User: How can a nanobody grip a surface that mixes hydrophobic side chains, charges and exposed loop backbone? The target is a CoA-binding domain-containing protein from Bacillota.

Target: MDNVEKNKLEMLAKKTWAVVGVTPVPEKFGYKIFNKLKSHNYEVYGVNPKYDEVEGERLYKSLKELPLIPECVNMVVNPKVTLSMLDEIHSLGIKYVWFQPGTFDEAVIDKAEEYGFNYVYYDCVLVALDSKES

Starting nanobody: QVQLVESGGGVVQPGRSLRLSCAASGFTVDDYNMGWYRQAPGKQRELVAYIFSGGTLTRYADSVKGRFTISRDNSKNTMYLQMNSLKPEDTAVYYCARDGTYEDGRIYWGQGTQVTVSS

Computed backbone of the complex, before any changes:
């Protein structure tokens, strides 16, 4: 358990992020997280096969279609979808995964441990960014 | 409406045990990740124990590992914290919490139950 705080600090110090589950609905976490990360000067890409763009910014259908391999992935999808994506995240060599509240269950965590991800699971990136002082 | 009601707190001597209960309504406890947190006077709230949805996987803070056990009883829609070998440093208000959904992210908290460990 103790590594979650370490992983959180390491991820916030990275530059490139993908947010899986970005939506054009301002009330949804996918929208809020995408824009919040951008406002903190991260290079952020949105992934959601349902949408082509959010407010003029392109969304991608998958992590493989991104113009680079992100250092960090923020998951904002249900646990079943999260689980189905871990193989792709691992195969791309991505080591840092932030599971937003409600995006994971035992199966997700078991696979994250199997793949050796550096992950966060009981914190919200919006709250972490609000408390960041740099 | 989501509600969490803690019970089982009290004053006990060092070395004794207490069992905290978190009765849930408005949701099924097995469907959500849930945890017990505590806050000692003058300190920040800290995670004590966590149980993942979809099974029996658990995680514990190092300070309580081997002494505390988190569990849930789906038939009673209740989460528990068994606290054995209590120490004065375990004195705190204990809160149960249900994690948010991926859409909302809101964490639901109980009102807390006081645990005091003193001679």

Reply: It has to cover nonpolar patches while giving polar groups partners to replace the water they lose. Every structure, gain, loss and tie here is computed rather than measured. Numbering is sequential along each chain, not by an antibody scheme. Each candidate edits the baseline, the best binder so far.

User: Is N33L/F52L/Y102F a stronger binder than the start?

Reply: No, it is predicted to be far weaker. In the baseline, binder N33 hydrogen-bonds to the target's F104 backbone, binder F52 rests against target F104, E106, I109 and Y121, and binder Y102 covers target V76, V77 and N78. The candidate cannot be placed reliably, and no single edit can be blamed.

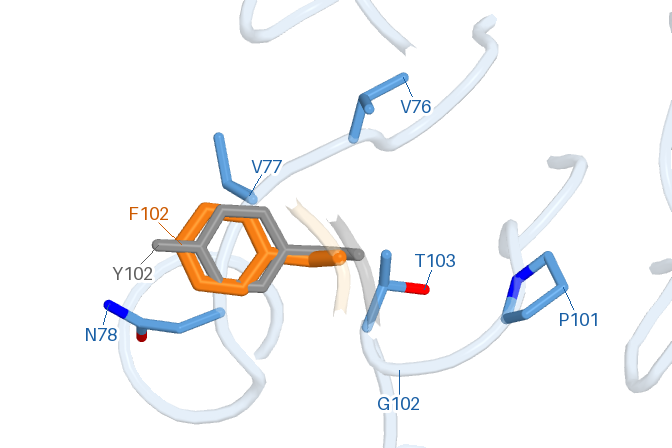
Y102F near target V76, V77 and N78, with the old side chain gray, the new one orange and target residues blue. Each close-up shows one of several predicted models, with close polar atoms joined by dashes; the discussion ignores those that don't recur across predictions.

User: True or false: G55E/T101N would outperform the baseline.

Reply: False, it is expected to underperform. Binder G55 only grazes target E106, as binder T101 does target P101 and G102. The new arrangement is uncertain, though an added acid might repel target E106.

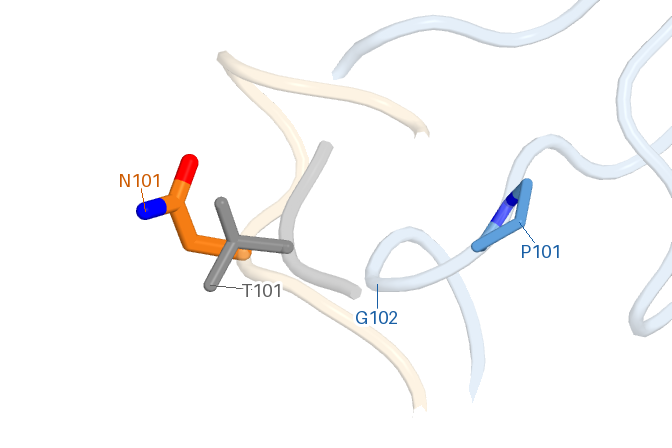
T101N beside target P101 and G102.

User: Is E103D/D104Y favourable or unfavourable for binding?

Reply: Favourable, by a large predicted margin, so it becomes the baseline. In CDR3, position 103 trades its salt bridge with target K28 for packing there and a backbone hydrogen bond with target F29. Binder Y104 lies against target E27 and K28, where aspartate merely brushed target F29. Binder D99 gains a hydrogen bond to target G102, while binder Y102 loses one to target P101. The loop plausibly fits more closely overall.

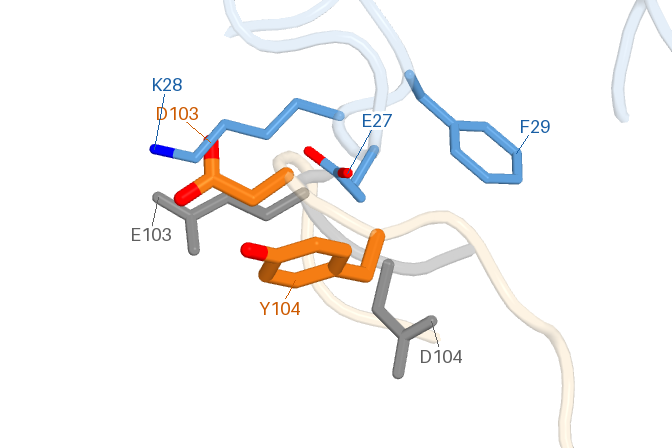
E103D/D104Y with target E27, K28 and F29.

User: I'm worried N33W/G54R might wreck binding. Should I be?

Reply: Yes, binding is predicted to worsen sharply. No dependable complex emerges. Tryptophan removes the small amide that bonds to the target's F104 backbone and may crowd it, but the arginine replacing a glycine near target E106 could also contribute.

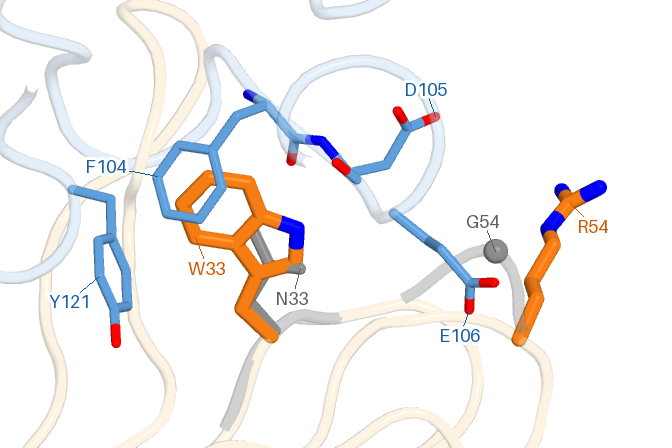
N33W/G54R laid onto the baseline pose, near target F104 and E106.

User: Quick check on F52Y/L57S/R59E: gain, loss or wash?

Reply: A large predicted loss. Without a trustworthy pose, the old contacts are the only guide: serine shortens a side chain that meets target I109, and R59E reverses the charge that pairs with target E113.

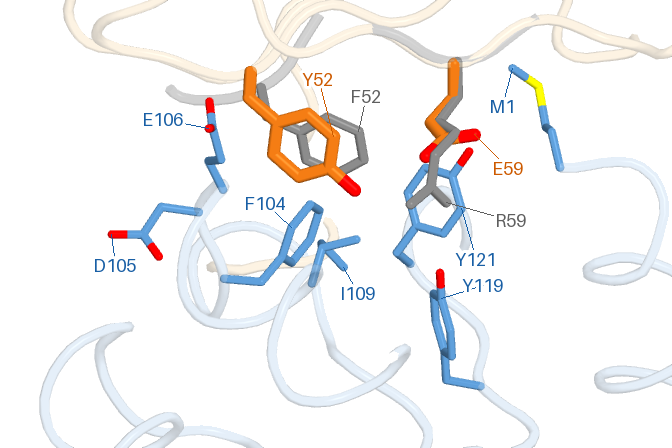
F52Y/R59E laid onto the baseline pose, near target M1, F104, I109 and Y121.

User: Does F52I alone bind more strongly than the baseline?

Reply: No, it is modelled as weaker. Isoleucine still touches target F104, D105 and E106 but misses target I109 and Y121, and binder S53 and L57 lose backbone hydrogen bonds to target E106. The phenyl ring probably spans this patch and helps seat CDR2.

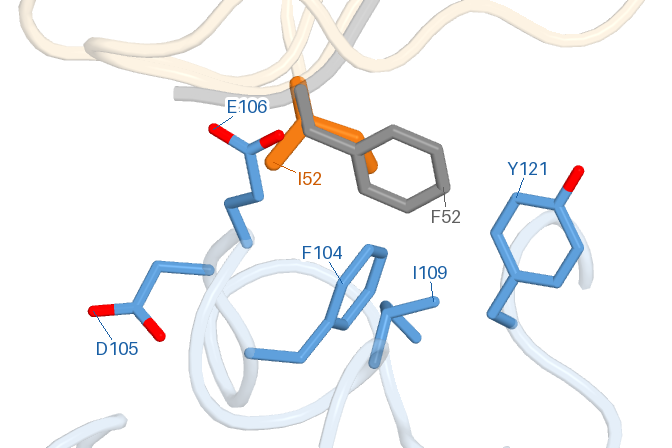
F52I among target F104, E106, I109 and Y121.

User: True or false: F52Y/D103E would beat the baseline.

Reply: False, it is predicted to fall far short. Its placement is unresolved. A hydroxyl may suit the greasy patch around target F104 poorly, or the longer acid may disturb the fit at target K28 and F29.

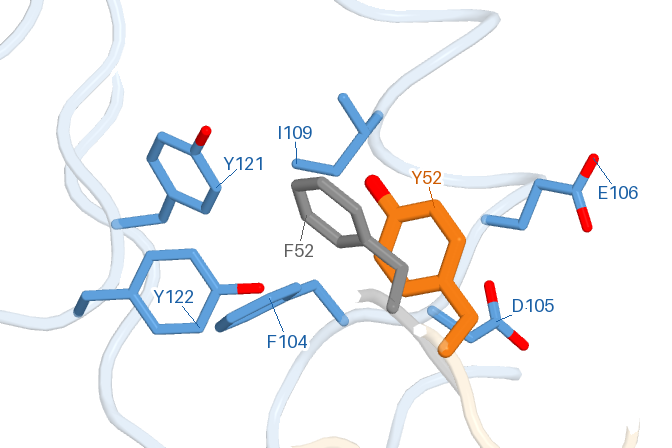
F52Y near target F104, I109, Y121 and Y122.

User: Is D99Q/D103E/Y104D favourable or unfavourable?

Reply: Strongly unfavourable in the prediction. Binder Q99 keeps contact with target P101 but loses target F104 and the hydrogen bond to target G102. The reverted positions 103 and 104 now only skim the target, so several attachments loosen together.

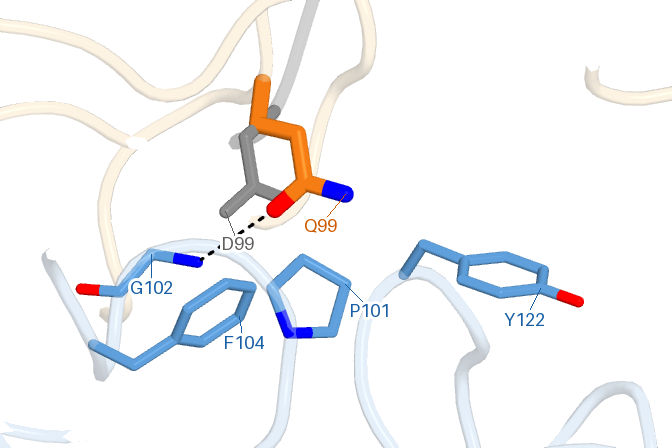
D99Q near target P101, G102 and F104.

User: Should I worry about G100Y/T101F?

Reply: No, predicted binding is about unchanged, and the baseline stays. Both rings make only glancing contact, and position 100 loses its backbone hydrogen bond with target G102. Packing gained and lost elsewhere may roughly cancel.

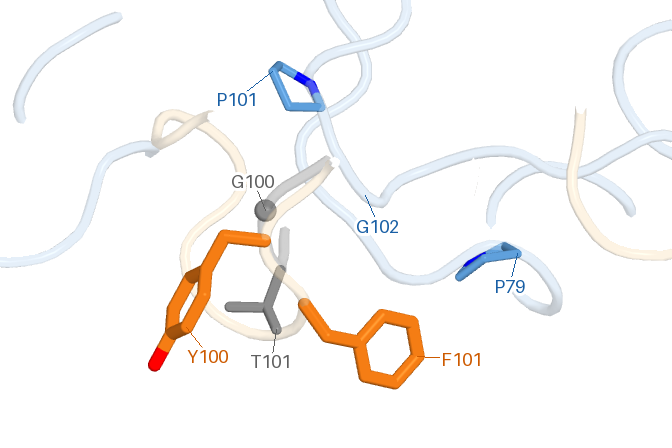
G100Y/T101F beside target P79, P101 and G102.

User: N33I/L57F/D103L: gain, loss or wash?

Reply: A heavy computed loss. The edits remove the amide that bonds to target F104, add bulk by target I109 and take away an acid near target K28. With no credible pose, their effects cannot be separated.

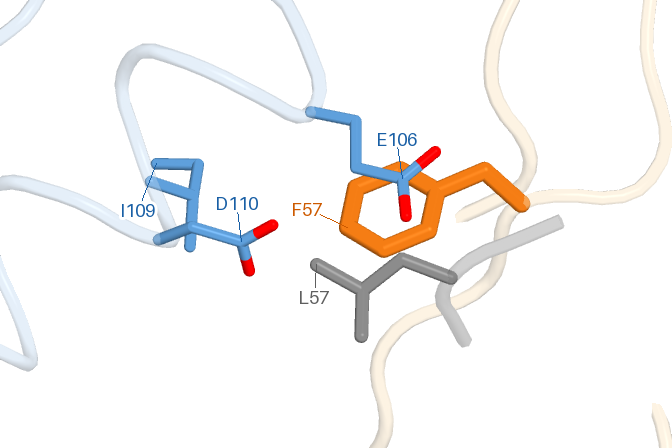
L57F near target E106, I109 and D110.

User: Is G105F a stronger binder than the baseline?

Reply: No, it is predicted to be much weaker. The ring reaches target F29 and C124, where glycine made little contact, but binder D99 loses its hydrogen bond to target G102. The added packing may come at the expense of this loop's fit.

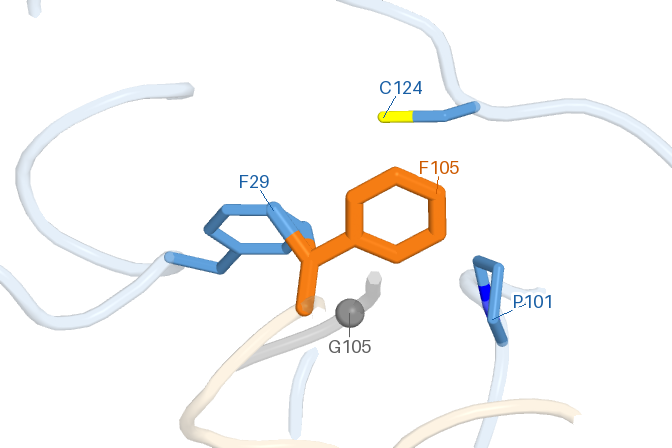
G105F with target F29, P101 and C124.

User: True or false: N33L/D103E/Y104D would outperform the baseline.

Reply: False, it is expected to do far worse. The binding geometry is unclear, but the candidate gives up both the amide facing target F104 and the pair that lies along target E27 to F29.

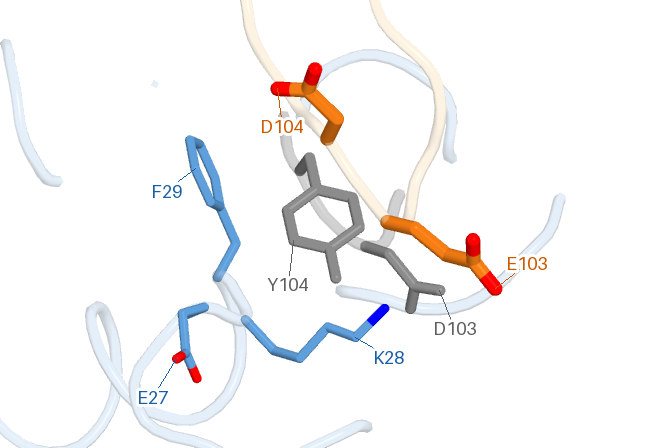
D103E/Y104D beside target E27, K28 and F29.

User: Is T56R/D99E/G105Y favourable or unfavourable?

Reply: Favourable as modelled, and all three edits join the baseline. Binder R56 keeps its backbone hydrogen bond and adds salt bridges to target E106 and D110. Binder Y105 meets target F29, C124 and V127, while binder E99 preserves the bond to target G102. Some contacts go, including binder R59's salt bridge with target E113. The new charge pairing may help, but no edit is isolated.

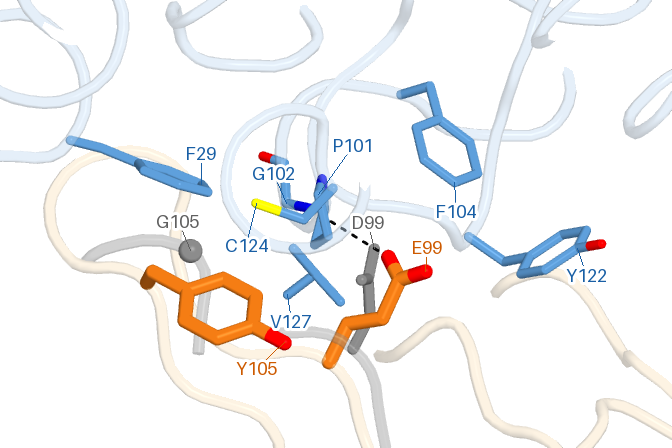
D99E/G105Y with target F29, P101, G102, C124 and V127.

User: I'm worried Y105V might wreck binding. Should I be?

Reply: No, it is predicted to enhance binding, and it carries forward. Valine hardly reaches target F29, yet neighbouring binder R106 now settles against target F29, P101 and C124. The smaller residue apparently leaves room for arginine's long side chain.

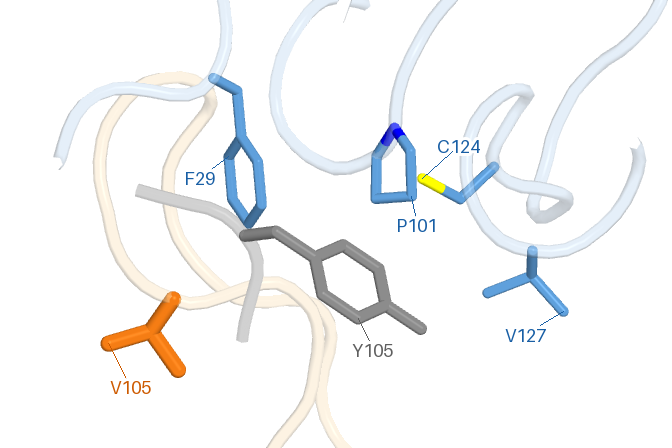
Y105V near target F29, P101, C124 and V127.

User: Y104Q: gain, loss or wash?

Reply: A predicted loss. Glutamine only brushes target E27 and K28, and binder E99 slips off target P101, although binder D103 gains a salt bridge with target K28. A flat ring probably covers the aliphatic stems of those charged target residues better.

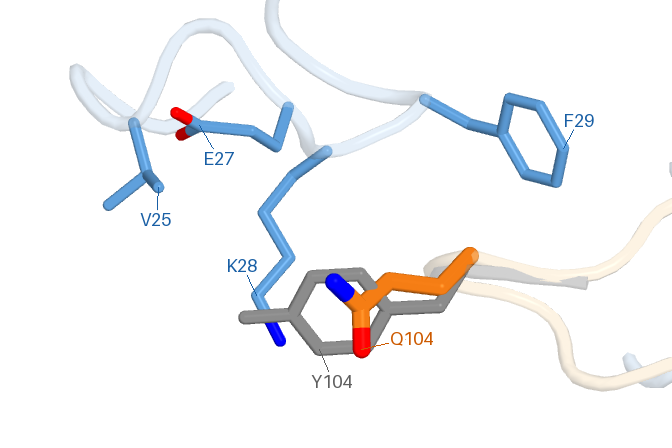
Y104Q beside target V25, E27, K28 and F29.

User: Is G100N/Y102W stronger than the baseline?

Reply: No, its computed binding is far weaker. Binder N100 stays peripheral, while binder W102 adds contact with target G102 and T103. However, binder E99 loses target F104, and binder R106 loses target F29 and P101, suggesting that the extra bulk shifts CDR3.

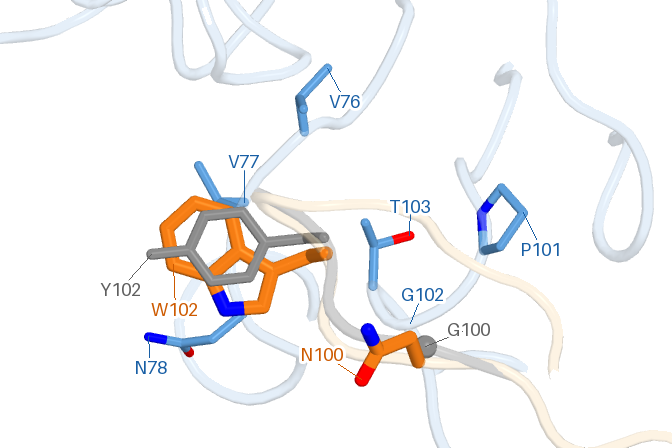
G100N/Y102W near target V76 to N78 and P101 to T103.

User: True or false: Y50N/L57R/Y104E would beat the baseline.

Reply: False, it is predicted to trail badly. No convincing pose is found. Polar groups replace side chains that cover target F104, Y121, Y122, I109, E27 and K28, so lost packing is a likely cause.

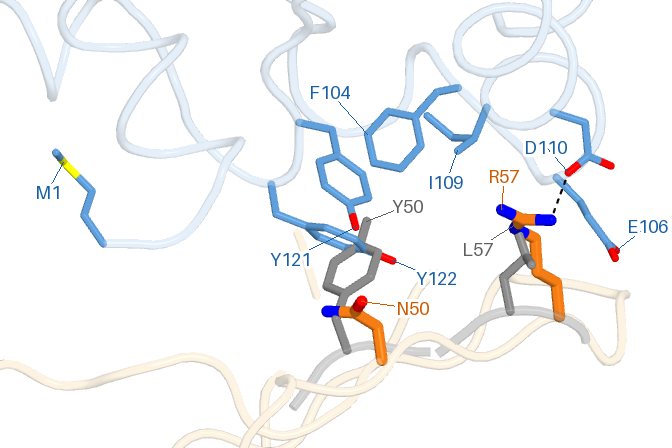
Y50N/L57R near target F104, I109, Y121 and Y122.

User: Which design is best overall, and what does this target want?

Reply: The best carries T56R/D99E/E103D/D104Y/G105V. It is predicted to bind far better than the start, with a confidently modelled interface.

Final nanobody: QVQLVESGGGVVQPGRSLRLSCAASGFTVDDYNMGWYRQAPGKQRELVAYIFSGGRLTRYADSVKGRFTISRDNSKNTMYLQMNSLKPEDTAVYYCAREGTYDYVRIYWGQGTQVTVSS

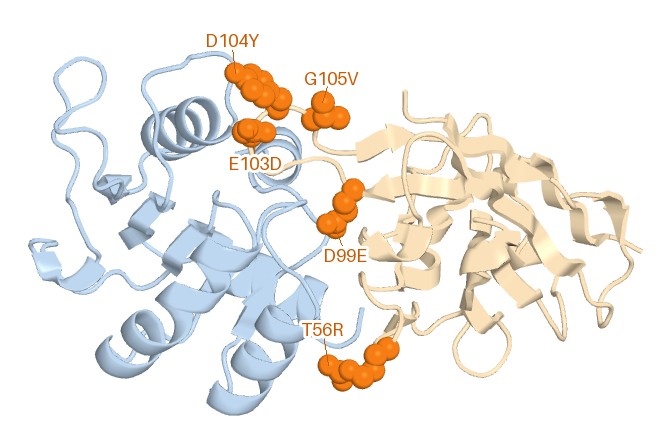
The final complex, with the target pale blue, the binder pale orange and side chains that differ from the start as orange spheres.

The predictions favour keeping binder Y50, F52 and L57 over the hydrophobic patch formed by target F104, I109, Y121 and Y122, with binder N33's small amide bonded to its backbone. Beside it, the best design sets a positive residue, binder R56, against target E106 and D110, though that edit is only seen in combination.

In CDR3, they favour an acid at 99 bonded to target G102, tyrosine at 102 over target V76 to N78, and a short acid at 103 with an aromatic at 104 along target E27 to F29. Valine is preferred to tyrosine at 105, apparently letting binder R106 reach target F29 and C124.

They disfavour replacing the binder's F52 or Y104 rings, and every candidate that alters binder N33 fares poorly, always alongside other edits. Added bulk is best avoided where its new contacts displace those of its neighbours.